# Changing a nanobody against a lipocalin-like protein

The target was a lipocalin-like domain-containing protein from Cytophagales, and the binder was a nanobody of 118 residues. All structures and outcomes here were computed rather than measured, so real binding may differ.

Target sequence: MNLIGNWQKTTDSECGKKYPAAIQFKANGLYEAQGDPKAAVHPTWDVGTFKLKHDTVSLSTSNDAVIDYQASEEAGTLTFRDPEGCTVAYRRL

Starting nanobody: QVQLVESGGGLVQAGGSLRLSCAASGSISSIAGTGWYRQAPGKQRDFLAVIRRSGAQLYADSVKGRFTISRDNAKNTAYLQMNSLKVEDTAVYYCAAHPRGYFVLSYWGQGTQVTVSS

Backbone model:
């Protein structure tokens, strides 16, 4: 599974609304979410660091939270499952 | 209720330096990260740097090595030291304060203009 690159959210579920529309994972271990700067609420992912261990992606956010996601990649689609069972999918750009 | 006031913007020659300040007031105890962003005309707001309450610092690749974020906790003020400025750094610069948690308001300053002339 290769996270590096730019990804666009393809799901429109109610629980997935808190996750950003686009995200970049960088080779230097940083990620950056692409959001609407006019948004009133802080998204779950904004900017921070990530680590991949097997199928677990750990995100450490700019507001000092650390959250583990189960992740899988299939046919250019990267799917995350949060600890509450919400899934959100991203397609490689 | 957090108020952020940026200052320190202005006109500077390419290769020069500026230091931006972001003074925070109000209910600041819940803030877990403070960041700097910029927006050039016609572009989306870009992340530059963040300093977390833990002290960890993160930088966008475009500014790493040139920009340094810091914080003075006694003054509730974050700083962005910008060195080796380029014309491409011309933008409105915003600070943001990020509370702990999901789906909570982030607080933004009004922005300060930085113009880098060749």
């Amino acid at each position: 599974m290769n996270l590096i690159g730019n990804w666009q959210k393809t799901t429109d579920s109610e629980c997935g609304k808190k996750y950003p529309a686009a995200i970049q994972f960088k080779a230097n271990g940083l990620y950056e979410a692409q959001g609407d700067p006019k948004a009133a609420v802080h998204p779950t992912w904004d900017v921070g660091t990530f680590k991949l261990k097997h199928d677990t992606v750990s995100l450490s956010t700019s507001n000092d939270a650390v959250i583990d996601y189960q992740a899988s990649e299939e046919a250019g689609t990267l799917t995350f499952r949060d600890p509450e069972g919400c899934t959100v999918a991203y397609r490689r750009l | 209720q957090v108020q952020l006031v940026e200052s320190g913007g202005g006109l500077v020659q390419a290769g020069g330096s500026l230091r931006l300040s972001c003074a925070a007031s109000g209910s600041i105890s819940s803030i877990a990260g403070t960041g700097w962003y910029r927006q050039a005309p016609g572009k989306q707001r870009d992340f530059l740097a963040v300093i977390r309450r833990s002290g960890a610092q993160l930088y966008a690749d475009s500014v790493k090595g040139r920009f340094t974020i810091s914080r003075d906790n006694a003054k509730n003020t974050a700083y962005l030291q910008m060195n080796s400025l380029k014309v491409e750094d011309t933008a409105v610069y915003y600070c943001a304060a990020h509370p702990r948690g999901y789906f909570v308001l982030s607080y933004w300053g009004q922005g300060t203009q930085v113009t880098v002339s060749s």

Residues are numbered sequentially along each chain, not by an antibody scheme. In the starting design, the nanobody's third binding loop, CDR3, lay across two target loops. Binder F103 and V104 formed backbone-to-backbone hydrogen bonds with target H42, which also bonded to binder H98 and S106. The backbone of binder P99 and G101 bonded to N63 in the other target loop, and A32 of CDR1 rested against that asparagine.

CDR2 addressed the target's strands. Binder R52 and S54 made hydrogen bonds to a polar patch formed by target S60, T61 and D64, while binder L58 lay against target L30 and G48. The framework took part too, with F47 on target V47 and D61 bonded to target N28. This design was the first lead, and each change was made on the best design so far.

1. A32H in CDR1 gave what was likely a poorer binder than the current lead. The histidine leaned on target N63, as the alanine had. Elsewhere, binder W108 gained contact with target H42, while binder F103 lost its backbone hydrogen bond to that residue. The larger side chain may have nudged the neighbouring CDR3, though these shifts did not establish the cause.

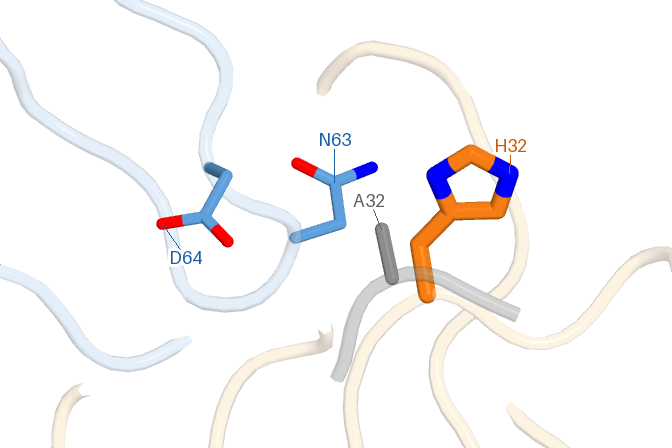
A32H beside target N63 and D64, with the old side chain in gray, the new one in orange and target residues in blue. These views use one predicted model apiece and draw its polar contacts as dashes; the text follows the consensus of the predictions, so the two can differ.

2. Compared with the current lead, the design carrying Y102S/F103P showed a large loss of predicted affinity. Binder Y102 had rested on target I67, and binder F103 on target K18 and V41. The new design could not be placed with confidence. Both aromatic rings were gone, and proline also lacks a backbone hydrogen-bond donor, but the loss could not be assigned to either change alone.

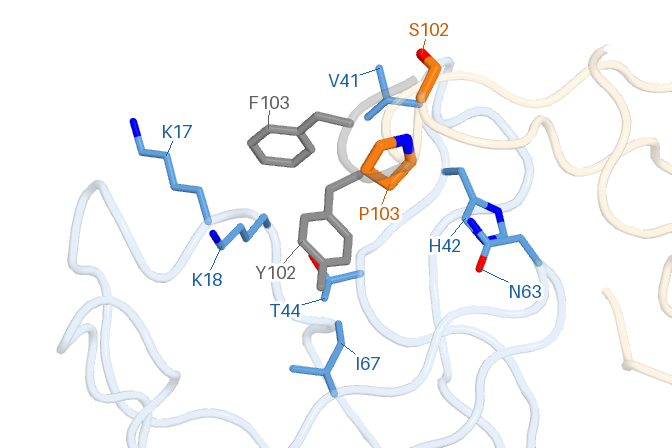
Y102S/F103P laid onto the earlier design's pose, near target K18, V41, H42 and I67.

3. With Y102L, predicted binding stayed about level, and the lead was kept. Leucine took over the tyrosine's contact with target I67, and binder H98 picked up a contact with target S62. This suggested that a nonpolar side chain was enough against that isoleucine, with no special need for a ring or hydroxyl.

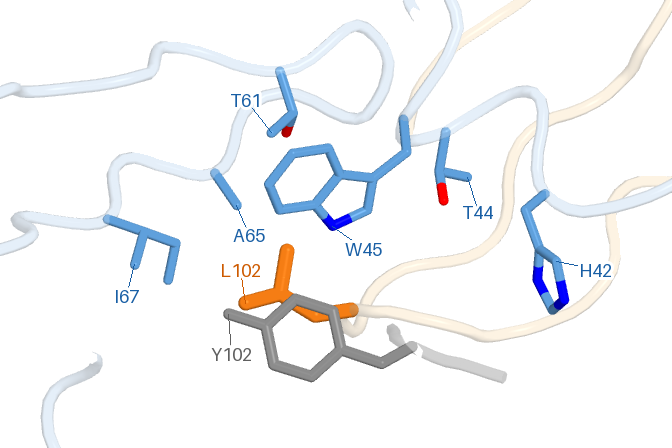
Y102L with target I67 and nearby residues including W45 and A65.

4. Swapped into the current lead, G33V severely impaired modelled binding. This CDR1 glycine had only grazed target S62 and N63, and the valine design had no reliable placement. Glycine fits tight spaces and allows backbone angles that branched residues resist, so either property could have mattered.

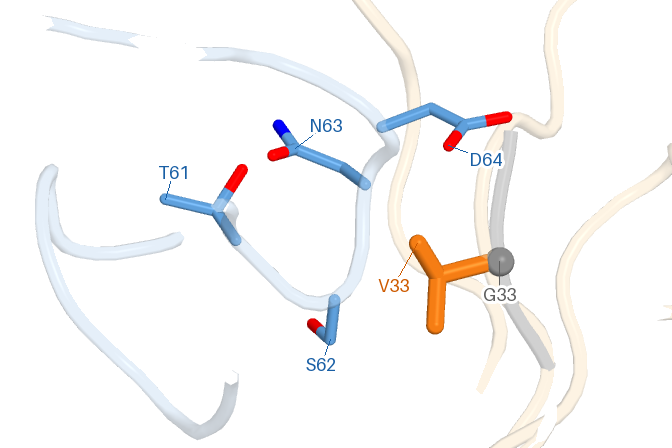
G33V laid onto the earlier design's pose, beside target T61, S62, N63 and D64.

5. L58H/S106R likely made a weaker binder than the current lead. Binder L58 had covered target L30 and G48, and binder S106 had hydrogen-bonded to target H42. The new arrangement was uncertain. A more polar residue on a nonpolar patch, or a long charged one replacing a small hydroxyl, could each have been responsible.

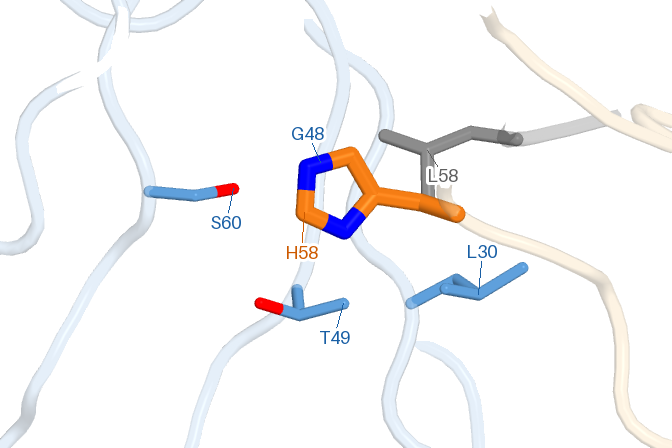
The L58H change with target L30, G48, T49 and S60.

6. Relative to the current lead, the G101S design showed a steep drop in expected affinity. The glycine's backbone had bonded to target N63, and no dependable pose emerged with serine. Serine has the same backbone groups, so the trouble may have lain in the shape of the CDR3 turn or the room around it.

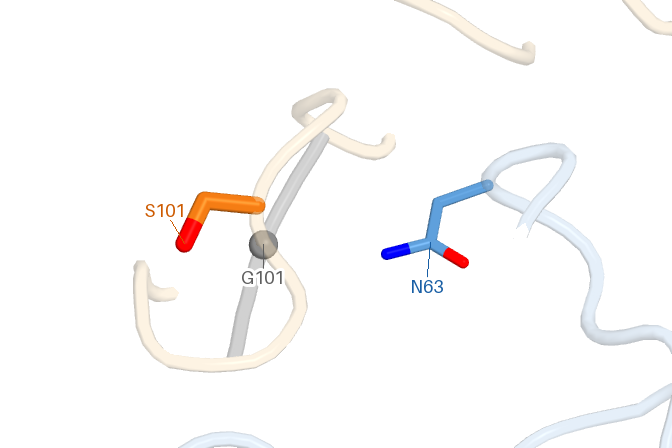
G101S next to target N63.

7. For L58N/L105F, predicted binding moved downward. The binder's leucines had supplied nonpolar contacts, L58 to target L30 and G48, and L105 to target A40. Where their replacements sat was unresolved. Asparagine may have matched the first patch poorly, or phenylalanine may have been too bulky for the second.

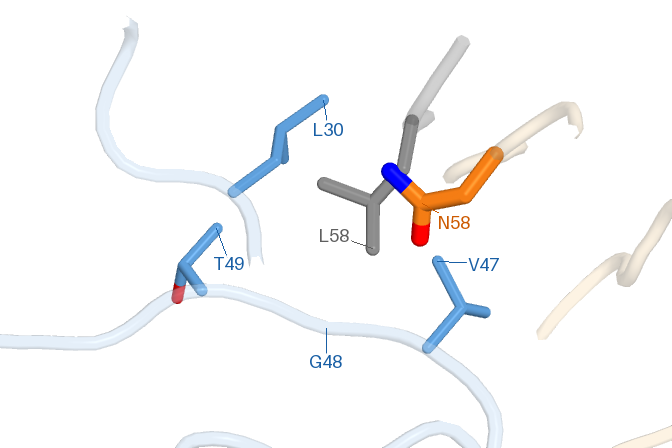
The L58N change with target L30, V47, G48 and T49.

8. Introducing Y59L into CDR2 sharply weakened computed binding. The tyrosine had made only glancing contact with target L30, yet the leucine design lacked a trustworthy pose. The contacts did not explain this. One possibility was that the ring supported the nanobody's own structure beside L58.

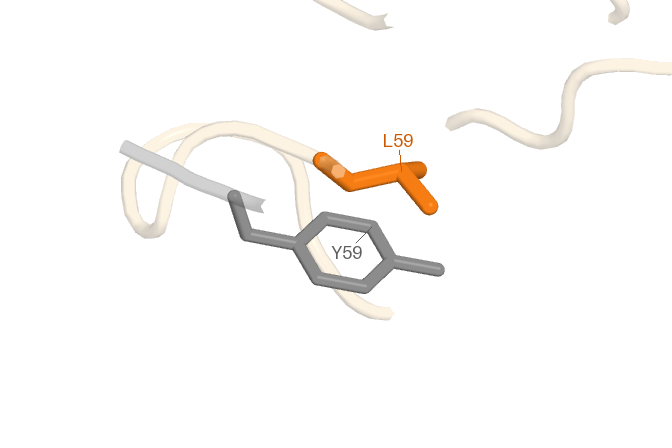
Y59L, with no target residue close enough to be drawn.

9. G33H in CDR1 was predicted to give a far poorer binder than the current lead. Glycine's faint contact with target S62 and N63 gave way to an uncertain pose. A flat, polar ring fared as badly as valine, which pointed toward a constraint on size or backbone shape.

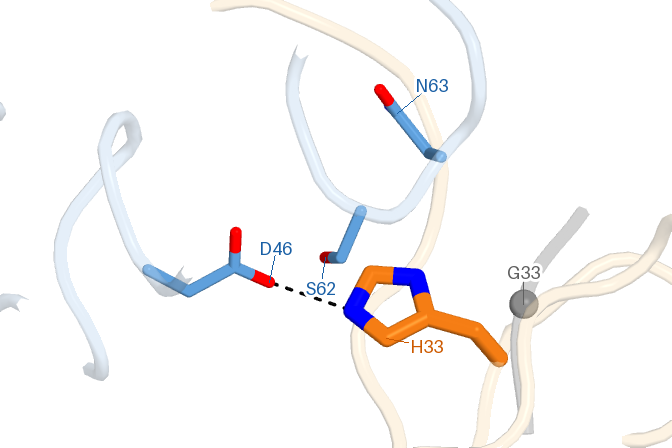
G33H near target D46, S62 and N63.

10. Against the current lead, the binder with G33D showed a large loss of modelled affinity. It could not be positioned reliably at the target's S62 and N63 loop, which glycine had skimmed. Repulsion from target D64 was conceivable, but charge could not account for the similar result with valine.

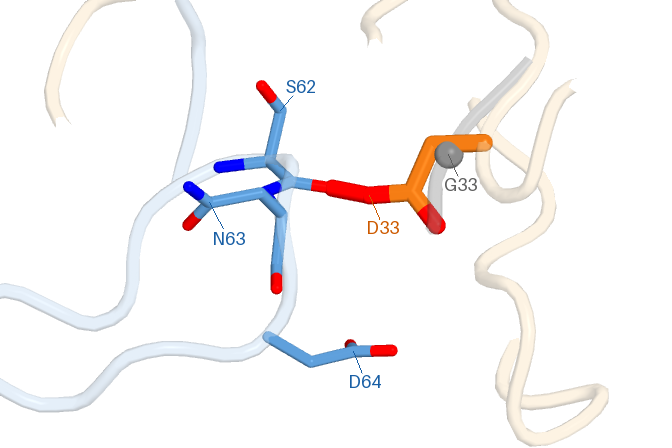
G33D beside target S62, N63 and D64.

11. With P99Q in CDR3, expected binding fell steeply. The proline's backbone had hydrogen-bonded to target N63, and the glutamine design had no clear placement. Proline restricts backbone motion and may have steadied this particular loop arrangement, although one substitution could not show that it was required.

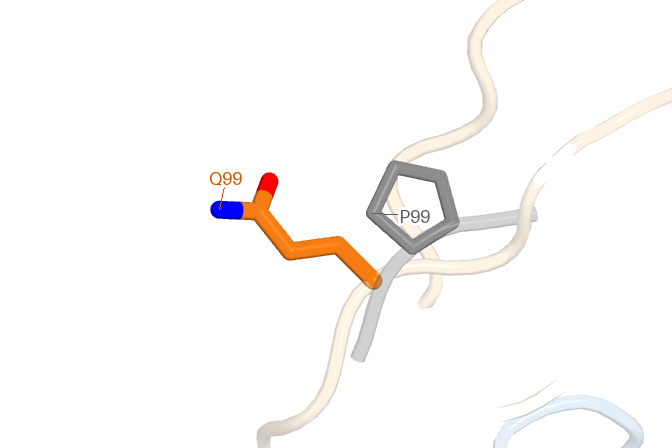
P99Q, with no target residue near enough to appear.

12. Made alone in the current lead, S106R impaired predicted binding. Serine had bonded to target H42, whereas the arginine's contacts could not be determined. A long, charged side chain probably fitted poorly so close to that loop. This change could have accounted for the loss in design 5, leaving the effect of L58H unknown.

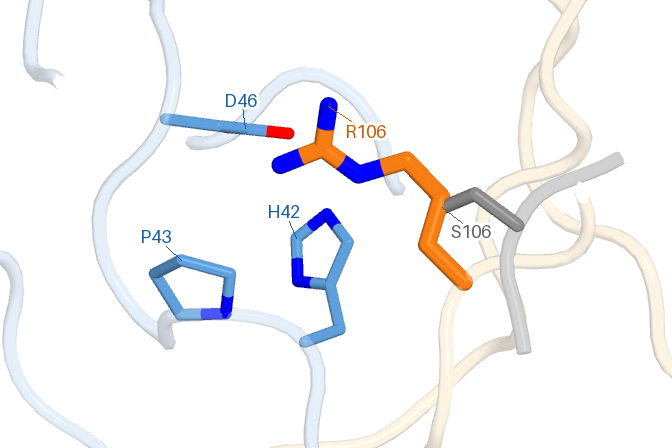
S106R with target H42, P43 and D46.

13. G33M likely produced a much weaker binder than the current lead. Once again, replacing the glycine at the edge of target S62 and N63 left no convincing pose. Flexible methionine joined branched, aromatic and acidic residues in doing badly, so the simplest inference was that this position needed glycine's small size or backbone freedom.

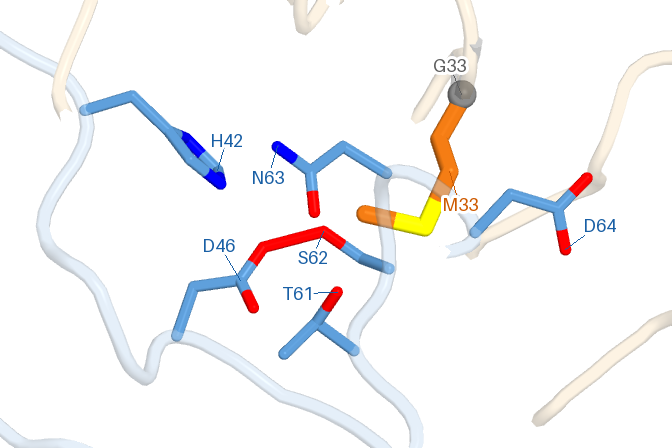
G33M laid onto the earlier design's pose, among target residues including D46, S62 and N63.

14. Compared with the current lead, the design carrying H98Y showed a gain in predicted affinity and became the new lead. Histidine had bonded to target H42 and touched target N63, while tyrosine lay against target S62 and N63. Its larger ring may have fitted that loop better. Binder F103 lost its backbone bond to target H42, as in design 1, so losing that bond did not by itself mean a poorer design.

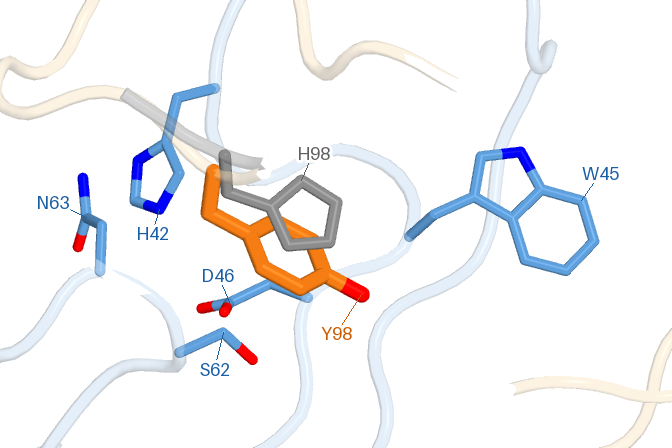
H98Y with target H42, W45, D46, S62 and N63.

15. For L105F, made on the lead containing Y98, computed binding dropped sharply. The leucine now only brushed target A40, and the phenylalanine design could not be placed reliably. So light a contact explained little, though the ring may have disturbed CDR3. The result also made it unsafe to blame design 7 on L58N.

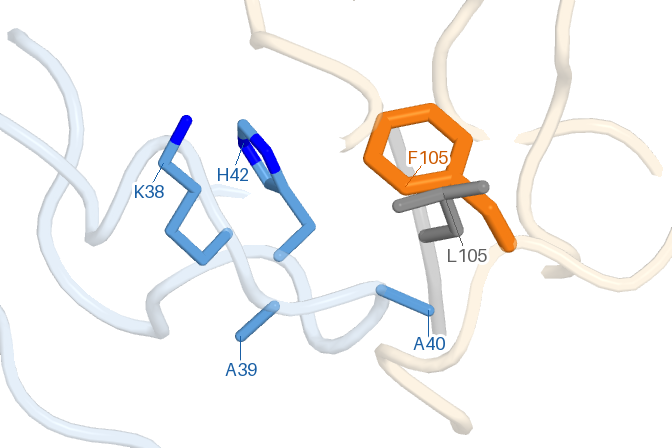
L105F near target K38, A39, A40 and H42.

16. Swapped into the current lead, R52K in CDR2 greatly boosted predicted binding and was carried forward with H98Y. Like arginine, lysine hydrogen-bonded to target S60 and the backbone of target T61, and lay against target D64. Arginine's additional packing and backbone bond at target S60 disappeared. The contacts alone did not explain such a large gain, but lysine's compact charged tip may have sat more comfortably beside the aspartate.

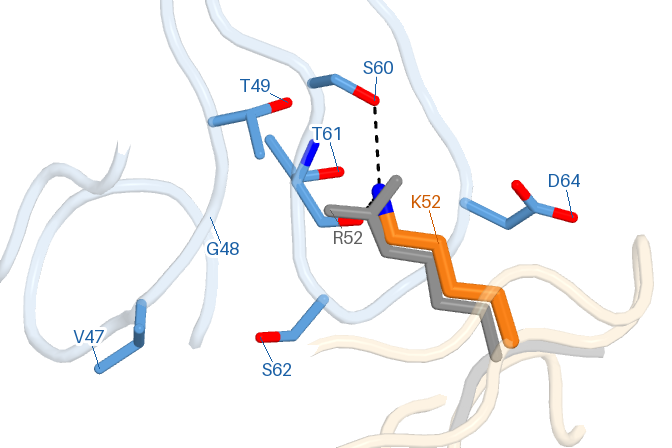
R52K among target residues including S60, T61, S62 and D64.

17. Y98H/P99D gave what was likely a better binder than the current lead, and replaced it. The pose shifted. Binder Y98 had touched target V41, S62 and N63, whereas the restored histidine met target P43 and W45 and bonded to the W45 backbone. Binder D99 had no steady target contact in place of proline's bond to target N63. Binder V50 gained contacts with target W45 and V47, and binder K52 with target S62. Meanwhile, binder A32 and G101 let go of target N63, and binder F103 left target K18. Aspartate may have favored a different CDR3 arrangement, but it came with a second change. Its contrast with P99Q could have reflected either the side chain or the presence of K52.

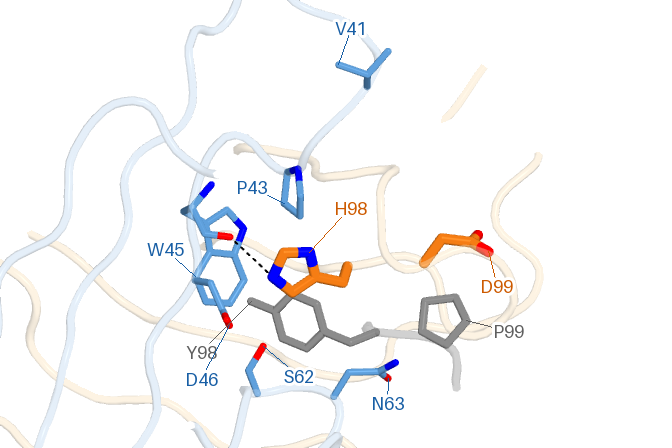
Y98H/P99D with target V41, P43, W45, D46, S62 and N63.

Design 17 was the best overall, with a confidently modelled interface and far better predicted binding than the start. Because position 98 had returned to histidine, it differed from the starting nanobody only by R52K/P99D.

Final nanobody: QVQLVESGGGLVQAGGSLRLSCAASGSISSIAGTGWYRQAPGKQRDFLAVIKRSGAQLYADSVKGRFTISRDNAKNTAYLQMNSLKVEDTAVYYCAAHDRGYFVLSYWGQGTQVTVSS

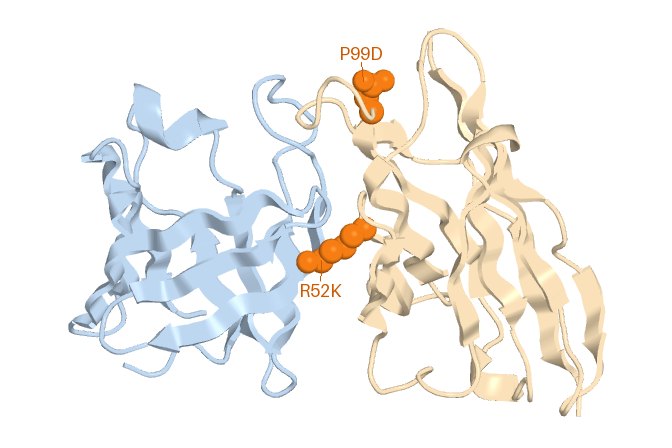
The whole final complex, with the target in pale blue, the binder in pale orange and side chains that differ from the start as orange spheres.

What did this target want from a binder? At the polar patch from target S60 to D64, the predictions favored hydrogen bonds from CDR2. Lysine at binder position 52 gave the clearest single gain, and binder R53 and S54 extended the network to target S62, N63 and D64. On the neighbouring strands, the best model used nonpolar and aromatic side chains. Binder Y37, V50, A96, H98 and W108 gathered around target W45, binder F47 and V50 covered target V47, and binder L58 lay on target L30. Most of these positions were never changed, so their roles rested on the modelled structure alone.

Along the target loop from V41 to T44, the favored design placed hydrophobic binder residues at 103 and 104 and a small hydrogen-bonding serine at 106. Binder position 102 accepted leucine as well as tyrosine. Binder positions 98 and 99 were best considered together, since tyrosine beat histidine beside proline, but histidine with aspartate did better still in the K52 design.

The predictions argued against replacing binder G33 or G101, and against histidine at 32, leucine at 59, glutamine at 99, phenylalanine at 105, arginine at 106 and the Y102S/F103P pair, all tested before the pose shifted. Several of the largest predicted losses came at binder residues that hardly met the target, so the results favored keeping G33, Y59 and L105 despite their light contacts.